# Editing an antibody Fv against a putative gamma-glutamylcyclotransferase

A glutamate on an exposed loop, flanked by other acidic residues, marks the site studied here on a putative gamma-glutamylcyclotransferase from Subdoligranulum sp. APC924/74. All structures and binding effects are computed rather than measured, and may be mistaken.

Target sequence: MNNRPVFVYGTLMTGQCADNRLEGAVFAGPARLDGYALYDLGRYPGIVAQPGGTVWGELWYTDDQTVEQMDLYEEEGSLYRRSPVRVLCGGTLREAEAYVYLHEVQGEPWTERWHAR

Starting Fv: VH: DVQLQESGPSLVKPSQTLSLTCSVTGDSPIKNYWSWIRKFPGNRLEYMGYVLFDDATYYNPSLKSRISITRDTSKNQYYLDLNSVTTEDTATYYCANAAGVYWGQGTLVTVSA VL: DIVLTQSPATLSVTPGNSVSLSCRASQSINDYLHWYQQKSHESPRLLIKFSSRLLSGIPSRFSGSGSGTDFTLSINSVETEDFGMYFCQQIYDGHKTFGGGTKLEIK

Predicted complex (target, then binder):
């Protein structure tokens, strides 16, 4: 049952290096997360809470098993925290979970959809 | 399915450098980073430090400049060097992923003259 | 530096009874606390992330609670396989300090 909504913004997005980890999930569409800023960390991005910030990504519906595997991939509990968020998708504000970066960030926030360099 | 295995000497003399290797096999994602933890006699755990992929290192201040954690990504191996050991460094040494889900089996290192 | 104090140091229990293990932080760490189990001759096993989030595959008799400075691991109806050491770990700062541990043993 695909009842776990997740917002992805980095390596898990369609066309990125880890998108196969969402095989079997249901793509809901492009989505926007407000109140966060995206930082490029080199080989992957991270988001942190930032008033006025905007993050461009995707909304997917998946299951508990896939979320467990995503947690392992994201080093959840150390590198990222899976956190509740609300995202705009198809003109509707939807509840989801996103991986929020737990370490300090530097530089300027990314203002577009993230892509690997 | 990720597997970790520590290797290195089981006996080290005081004042020498303790050097251990963590070998990582299986389907390891690019975000994983590996840490070293040790368990002393008496069951006390100490987090020693880690290295992030392309990011900064962290070392426990109690180990100060004695510790170095490095990696060889071509071999998927991670290394612990602990300089100037004393008998108080006798412990079981573990490598683990940062989130603490995958652990090696541990290797006992005894520091004795 | 953040110090985690676990109490009691040893807790004796008859299987079937319930127990609570305490971890107290020297300063607020919000809910940034993990719980581990370590049985004799085994590597540590992560049970709970962020104070109360039970990992997949961990029996539901385990639960965690607390925020700020006071945290509790509860085991409802202890089974013989639950005996061993229990450690809390803070992940609020980079030190990732462990508590001193509680030994859970058969009464």
């Amino acid at each position: 049952m695909n009842n776990r909504p997740v917002f992805v913004y980095g390596t898990l997005m369609t066309g990125q290096c880890a998108d196969n980890r969402l095989e079997g999930a249901v793509f809901a569409g492009p989505a926007r997360l407000d109140g966060y800023a995206l930082y490029d960390l080199g080989r992957y991005p991270g988001i942190v809470a930032q008033p006025g910030g905007t993050v461009w990504g995707e909304l997917w519906y998946t299951d508990d098993q896939t979320v467990e595997q995503m947690d392992l991939y994201e080093e959840e509990g150390s590198l990222y925290r899976r956190s509740p968020v609300r995202v705009l998708c198809g003109g509707t504000l939807r509840e989801a979970e996103a991986y929020v970066y737990l370490h300090e960030v530097q530089g300027e926030p990314w203002t577009e959809r993230w892509h690997a360099r | 399915d990720v597997q970790l295995q520590e290797s290195g000497p089981s006996l080290v003399k005081p004042s020498q450098t303790l050097s251990l290797t963590c070998s990582v096999t299986g389907d390891s994602p690019i975000k994983n980073y590996w840490s070293w933890i040790r368990k002393f006699p008496g069951n006390r755990l100490e987090y020693m430090g880690y290295v992030l992929f392309d990011d900064a290192t962290y070392y426990n201040p109690s180990l100060k400049s004695r510790i170095s954690i490095t990696r060889d990504t071509s071999k998927n191996q991670y290394y612990l060097d602990l300089n100037s050991v004393t008998t108080e460094d006798t412990a079981t040494y573990y490598c683990a992923n940062a989130a603490g889900v995958y652990w090696g089996q541990g290797t006992l290192v005894t520091v004795s003259a | 530096d953040i110090v985690l104090t676990q109490s009691p140091a040893t807790l004796s229990v008859t299987p079937g009874n319930s127990v609570s293990l305490s971890c107290r932080a020297s300063q607020s760490i919000n809910d940034y606390l993990h719980w581990y189990q370590q049985k004799s001759h085994e590597s540590p096993r992560l049970l709970i992330k962020f104070s109360s989030r039970l990992l997949s595959g961990i029996p539901s008799r385990f639960s965690g609670s607390g925020s700020g400075t006071d945290f509790t691991l509860s085991i409802n109806s202890v089974e013989t396989e639950d005996f061993g050491m229990y450690f809390c770990q803070q992940i609020y700062d980079g030190h990732k300090t462990f508590g001193g541990g509680t030994k859970l043993e058969i009464k």

That glutamate is Glu75. Target residues carry no prefix, while H: and L: mark the binder's heavy and light chains, each numbered sequentially. Each variant is built on and compared with the baseline, the best design so far.

## 1. H:Pro29Lys, H:Tyr33Phe and L:His95Ser

In CDR-H1, H:Pro29 rests against Tyr73, while H:Tyr33 touches Leu79 and hydrogen-bonds to Ser78 and, through its backbone, Glu75. L:His95 in CDR-L3 makes no lasting contact. Together, the edits are predicted to weaken binding. H:Lys29 still meets Tyr73 and L:Ser95 stays clear of the target. H:Phe33 reaches Tyr44 but lacks the hydroxyl for Ser78, one possible cost among the three changes.

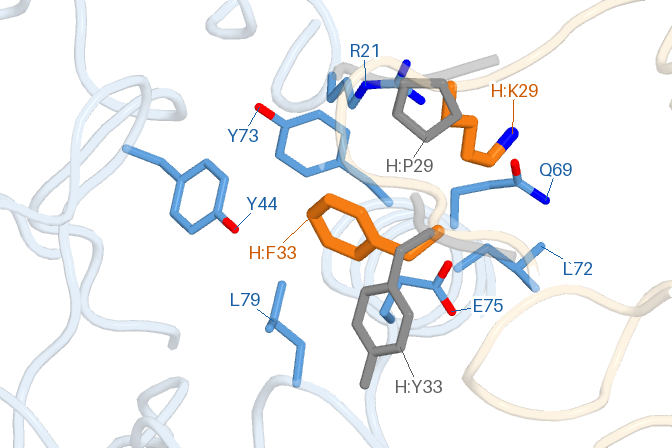
H:Tyr33Phe and H:Pro29Lys near Tyr73, Glu75 and Leu79, with old side chains gray, new ones orange and target residues blue. In every panel, a dashed line is a polar contact in that particular model; the discussion ignores those that don't recur across predictions.

## 2. H:Asp27Glu, H:Ala99Leu and H:Tyr102His

H:Asp27 in CDR-H1 grazes Arg21. In CDR-H3, H:Ala99 lies against Glu75 and bonds to it through the backbone, and H:Tyr102 touches Leu72. Carrying these edits, the binder is expected to attach far less firmly. No reliable complex emerges. Leucine may crowd the target loop, but its effect cannot be separated from the others.

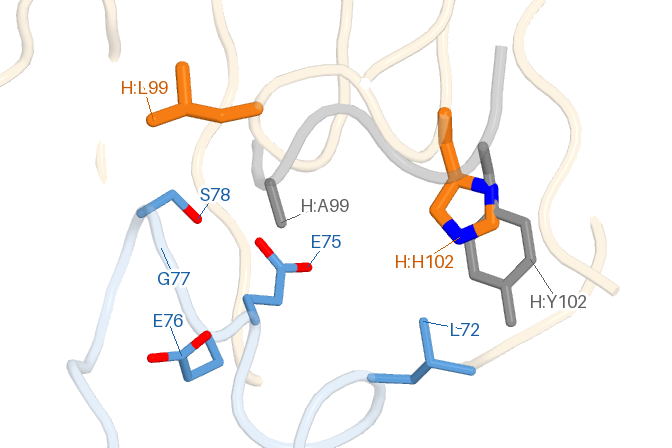
H:Ala99Leu and H:Tyr102His near Leu72 and Glu75.

## 3. H:Lys31Asp

H:Lys31 in CDR-H1 lies among Tyr44, Tyr73 and Tyr80 and forms a salt bridge with Glu74. The variant is predicted to be much looser than the baseline, and its placement is uncertain. Aspartate probably fails twice over, being too short to line the aromatic rings and repelled by Glu74.

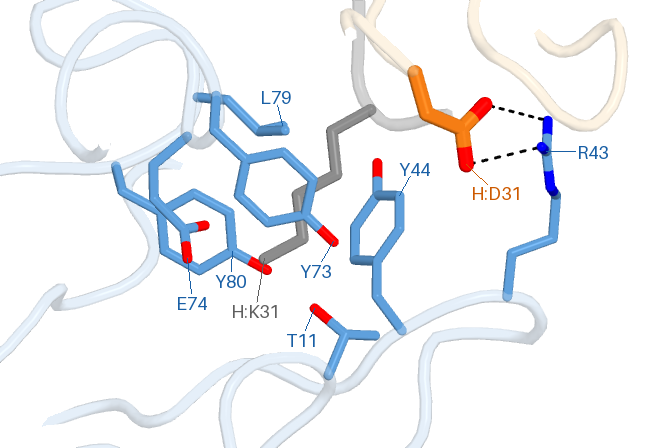
H:Lys31Asp with Tyr44, Tyr73, Glu74 and Tyr80.

## 4. H:Ala99Tyr

This edit replaces the methyl group beside Glu75 with an aromatic ring. The result is modelled as a far looser binder, with no dependable docking. The likely reason is limited room where the CDR-H3 backbone approaches the target.

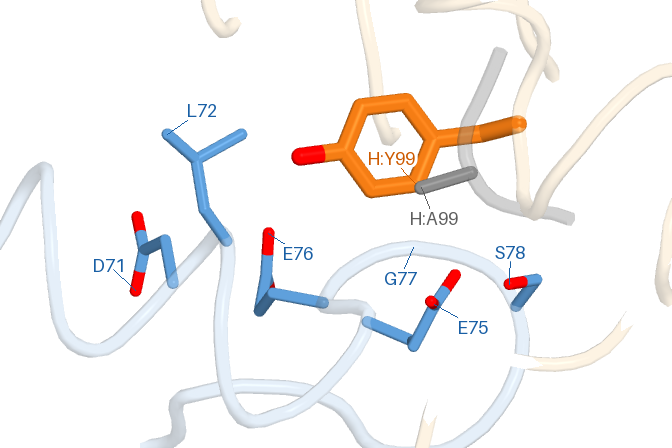
H:Ala99Tyr beside the loop from Glu75 to Ser78.

## 5. H:Lys31Asp, H:Tyr33Phe and H:Tyr102Phe

These edits alter the partners of Glu74, Ser78 and Leu72, respectively. Predicted affinity falls sharply. H:Asp31 holds no lasting contact, H:Phe33 loses the Ser78 bond and H:Phe102 only brushes Leu72, although H:Tyr50 gains a hydrogen bond to His103. Judging by variant 3, the aspartate alone could account for the decline.

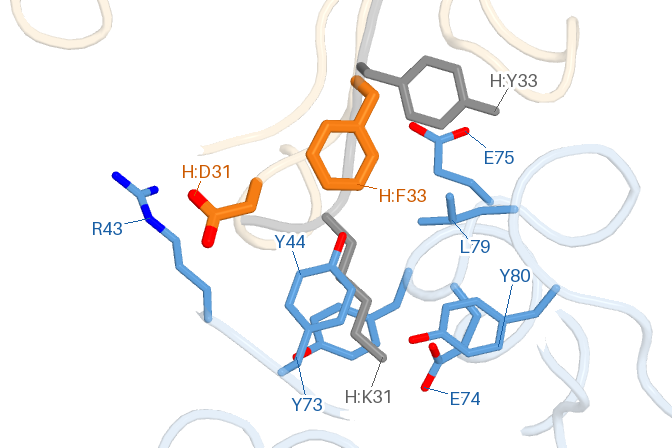
H:Tyr33Phe and H:Lys31Asp near Tyr44, Glu74, Glu75 and Leu79.

## 6. H:Ala99Gly

Here the methyl group that touches Glu75 is removed. The calculations predict weaker binding. Glycine keeps the backbone hydrogen bond but loses the packing, suggesting that a small side chain usefully fills this space and perhaps steadies CDR-H3.

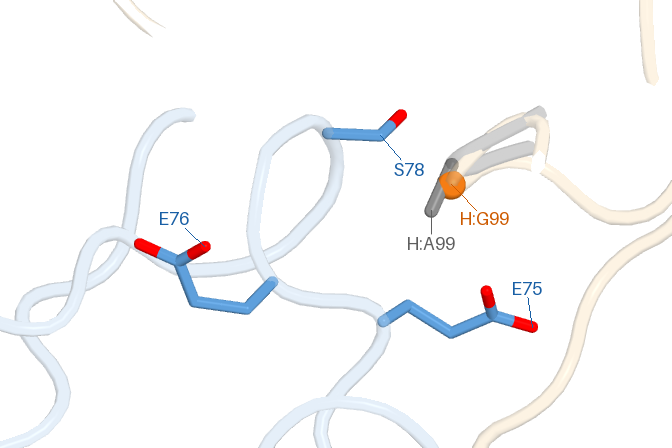
H:Ala99Gly with Glu75, Glu76 and Ser78.

## 7. L:Ile91Thr

L:Ile91 in CDR-L3 makes only glancing contact with Gly77. With threonine, the binder is expected to attach about as firmly, and the baseline stays. The contact remains marginal, which probably explains the tolerance. Elsewhere, H:Asp27 gains a salt bridge with Arg21 and L:His34 loses its bond to the Gly77 backbone.

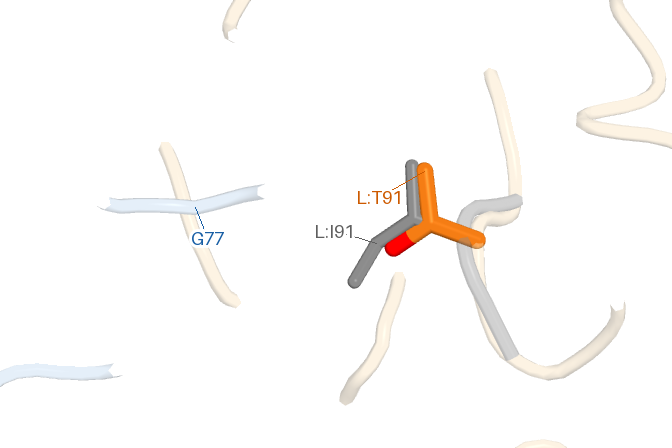
L:Ile91Thr beside Gly77.

## 8. H:Asp27Tyr, H:Val101Thr and L:Arg53Glu

H:Asp27 skims Arg21, and H:Val101 in CDR-H3 touches Leu72. L:Arg53 in CDR-L2 pairs with Glu76 but sits near the like charges of Arg81 and Arg82. The combination is predicted to be far looser than the baseline.

H:Tyr27 hydrogen-bonds to Glu75 and the Leu72 backbone, and L:Glu53 pairs with Arg81. However, H:Thr101 leaves Leu72, the salt bridge from position 53 to Glu76 disappears, and framework residue L:Lys49 loses its bond to the Glu76 backbone. These losses may outweigh the gains, though no edit is isolated.

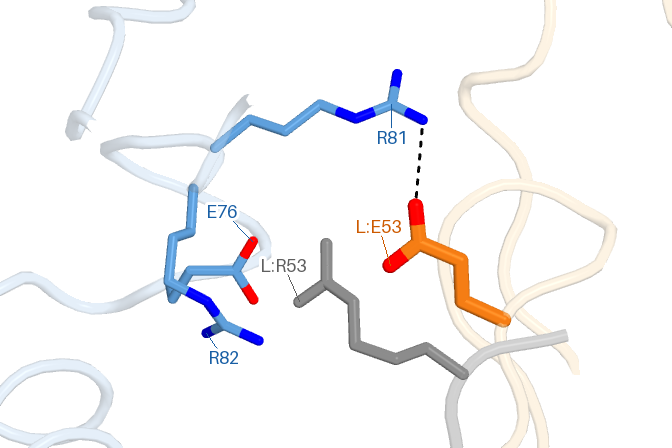
L:Arg53Glu with Glu76, Arg81 and Arg82.

## 9. H:Asn32Arg, H:Ala99Asn and L:Phe50Lys

H:Asn32 in CDR-H1 and H:Ala99 both touch Glu75, while L:Phe50 in CDR-L2 covers Gly77 and Arg81. The edited Fv is computed to be a much looser binder and finds no convincing position. Asparagine may fit poorly at 99, or lysine may repel Arg81, but the cause is unresolved.

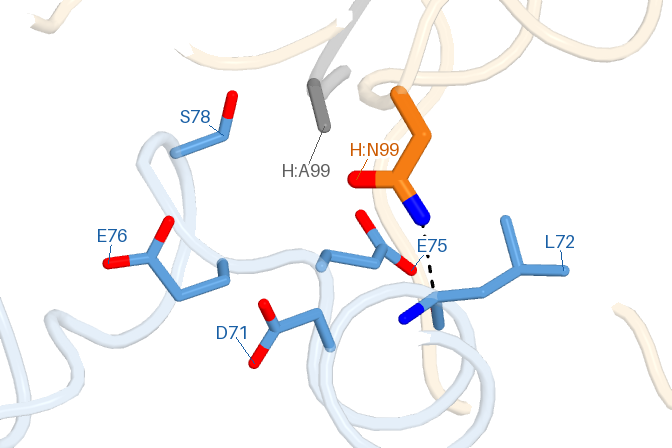
H:Ala99Asn near Leu72, Glu75, Glu76 and Ser78.

## 10. L:Phe50Trp

The ring lying against Gly77 and Arg81 is enlarged. As a result, predicted affinity increases, and this variant becomes the baseline. Tryptophan keeps both contacts, reaches Leu102 and hydrogen-bonds to Glu76. Its broader face and ring NH plausibly suit this partly greasy, partly acidic patch. H:Asn32 meanwhile stops packing against Glu75.

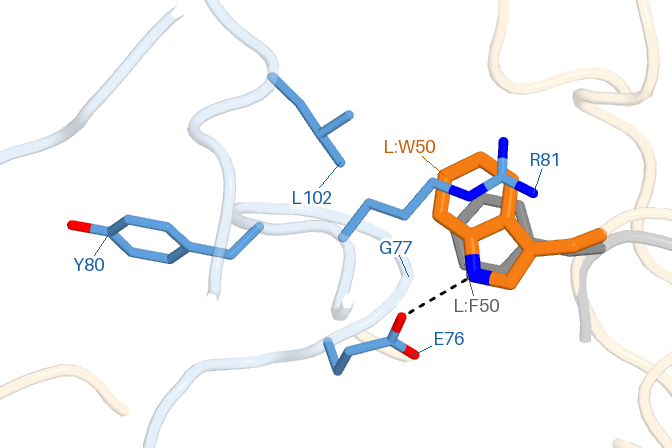
L:Phe50Trp with Glu76, Gly77, Arg81 and Leu102.

## 11. L:Asp31Glu

L:Asp31 in CDR-L1 forms a salt bridge with Arg81. Lengthening it is predicted to weaken binding greatly. Glutamate keeps the bridge and adds packing, but H:Asn32 and H:Ala98 lose hydrogen bonds to Glu75. The longer chain may shift the Fv, although the local contacts do not explain so large an effect.

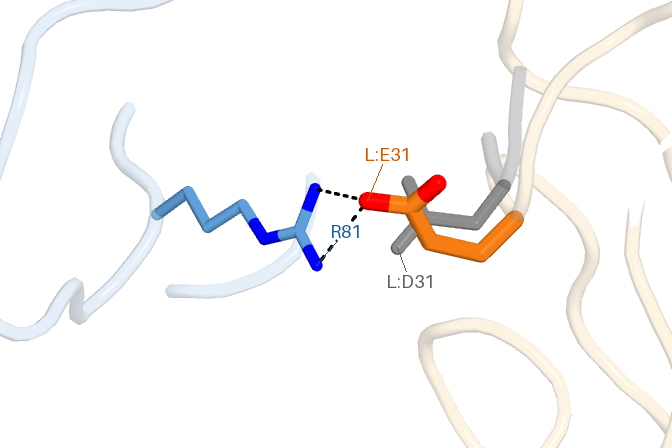
L:Asp31Glu beside Arg81.

## 12. H:Ala99Pro

H:Ala99 offers Glu75 both its methyl group and its backbone NH. Carrying proline, the binder is expected to attach less firmly. The ring touches Glu75, Gly77 and Ser78 but has no NH to donate. Bonds from H:Asn32 to Glu75 and H:Tyr33 to Ser78 also vanish, and the added packing apparently cannot compensate.

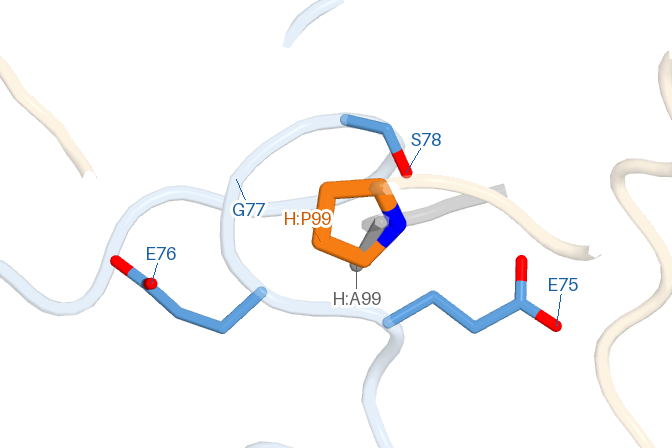
H:Ala99Pro against the loop from Glu75 to Ser78.

## 13. H:Tyr33Glu

H:Tyr33 touches Glu75 and Leu79, bonding to Ser78 and, by its backbone, Glu75. The variant is predicted to be about level with the baseline and is not retained. Glutamate preserves both bonds and the Leu79 contact and adds a bond to His103, so the ring seems dispensable. Lost bonds from H:Asn32 and H:Ala98 to Glu75 may offset the gain.

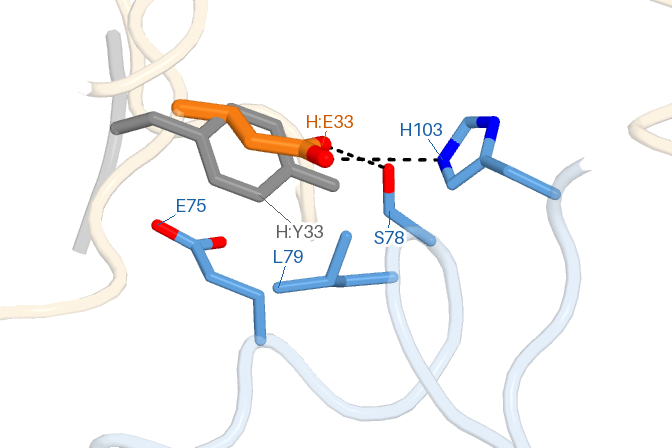
H:Tyr33Glu with Glu75, Ser78, Leu79 and His103.

## 14. H:Asn32Arg

In the current baseline, H:Asn32 hydrogen-bonds to Glu75. Arginine gives a tighter predicted binder and is carried forward with L:Trp50. It forms a salt bridge with Glu75 and reaches the Leu72 backbone, so both charge and length probably help. H:Asp27 now pairs with Arg21 and H:Ile30 meets Tyr44, while L:Ser56 loses its bond to Glu68. In hindsight, the other edits probably caused the decline in variant 9.

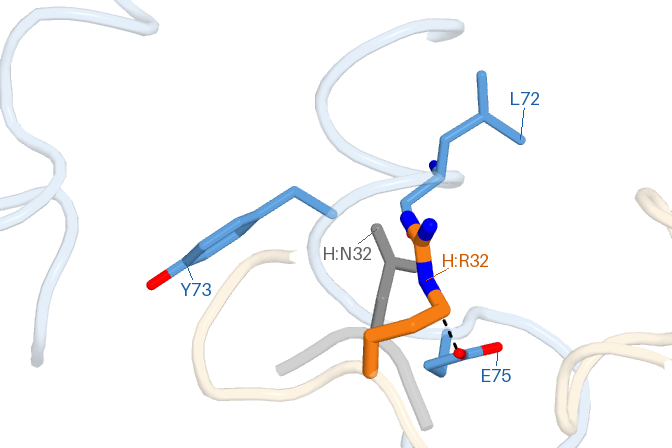
H:Asn32Arg with Leu72, Tyr73 and Glu75.

## 15. H:Tyr33Glu, H:Ala99Thr and L:Trp50Phe

H:Tyr33 touches Leu79, and both it and H:Ala99 bond to Glu75 through their backbones. L:Trp50 contacts Glu76, Gly77, Arg81 and Leu102. With all three replaced, predicted affinity rises, and the variant becomes the baseline.

H:Thr99 keeps its backbone bond and adds hydrogen bonds to the Glu75 side chain and the backbones of Glu75, Glu76 and Ser78. H:Glu33 bonds to Ser78 and His103, despite lying near the like charge of Glu75. L:Phe50 gives up Glu76 and Leu102, but L:Tyr32 now touches Leu102. Threonine's compact, hydroxyl-bearing side chain is an appealing explanation, though it is never tested alone.

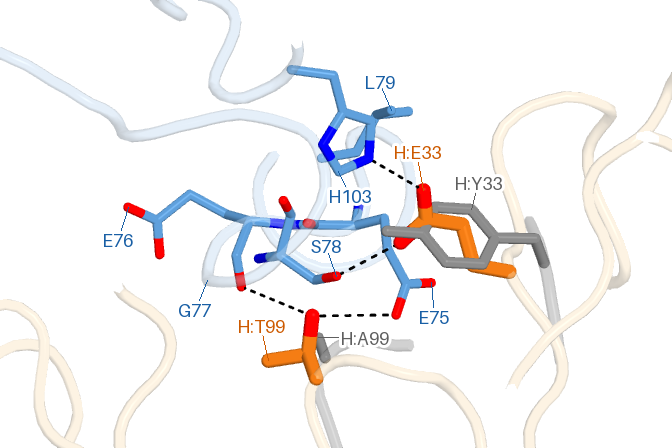
H:Tyr33Glu and H:Ala99Thr with Glu75, Glu76, Ser78 and His103.

## 16. H:Asp27Asn

H:Asp27 now forms a salt bridge with Arg21, and this edit removes its charge while preserving its size. The calculations predict much weaker binding. Asparagine makes no lasting contact, H:Ile30 leaves Tyr44 and H:Thr99 loses its backbone bond to Glu75. The peripheral ion pair may therefore help position the heavy chain.

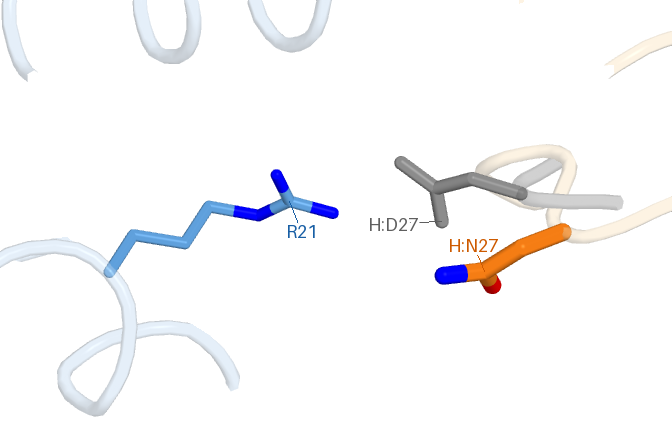
H:Asp27Asn beside Arg21.

## What the target wants from a binder

The best design is variant 15, with a confidently modelled interface and far stronger predicted binding than the start. It carries H:Asn32Arg, H:Tyr33Glu and H:Ala99Thr, with the light chain back at its original sequence.

Final Fv: VH: DVQLQESGPSLVKPSQTLSLTCSVTGDSPIKREWSWIRKFPGNRLEYMGYVLFDDATYYNPSLKSRISITRDTSKNQYYLDLNSVTTEDTATYYCANATGVYWGQGTLVTVSA VL: DIVLTQSPATLSVTPGNSVSLSCRASQSINDYLHWYQQKSHESPRLLIKFSSRLLSGIPSRFSGSGSGTDFTLSINSVETEDFGMYFCQQIYDGHKTFGGGTKLEIK

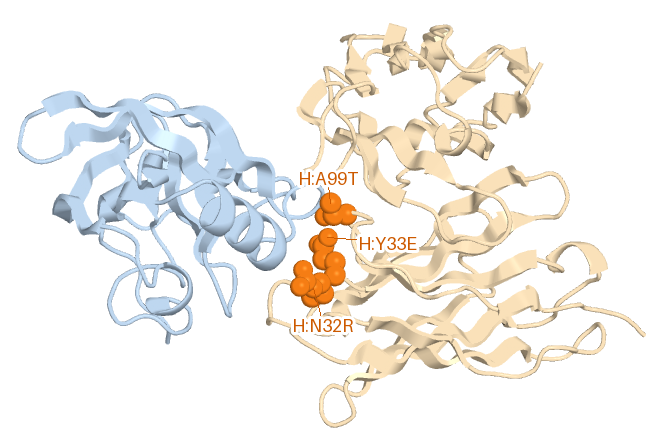
The final complex, with the target pale blue, the binder pale orange and side chains that differ from the start as orange spheres.

The predictions favor surrounding Glu75 with hydrogen-bond donors: arginine at H:32, asparagine at H:97 and the backbone of CDR-H3. H:99 appears to need a small side chain and a free backbone NH, with threonine in the best combination. At H:33, either tyrosine or glutamate can reach Ser78 while touching Leu79.

Around this centre, they favor matched charges: lysine at H:31 for Glu74 and its neighbouring tyrosines, aspartate at H:27 for Arg21, and aspartate at L:31 for Arg81. An aromatic ring at L:50 covers Gly77 and Arg81, with tryptophan preferred in the only direct comparison. The best design also retains L:Lys49 and L:Arg53 against Glu76, and H:Val101 and H:Tyr102 against Leu72, though none is tested singly.

The predictions argue against reversing the charge at H:31, neutralising H:27, lengthening L:31, or placing glycine, proline or a bulky residue at H:99. Added contacts seem to be worth little when they come at the expense of the hydrogen bonds around Glu75.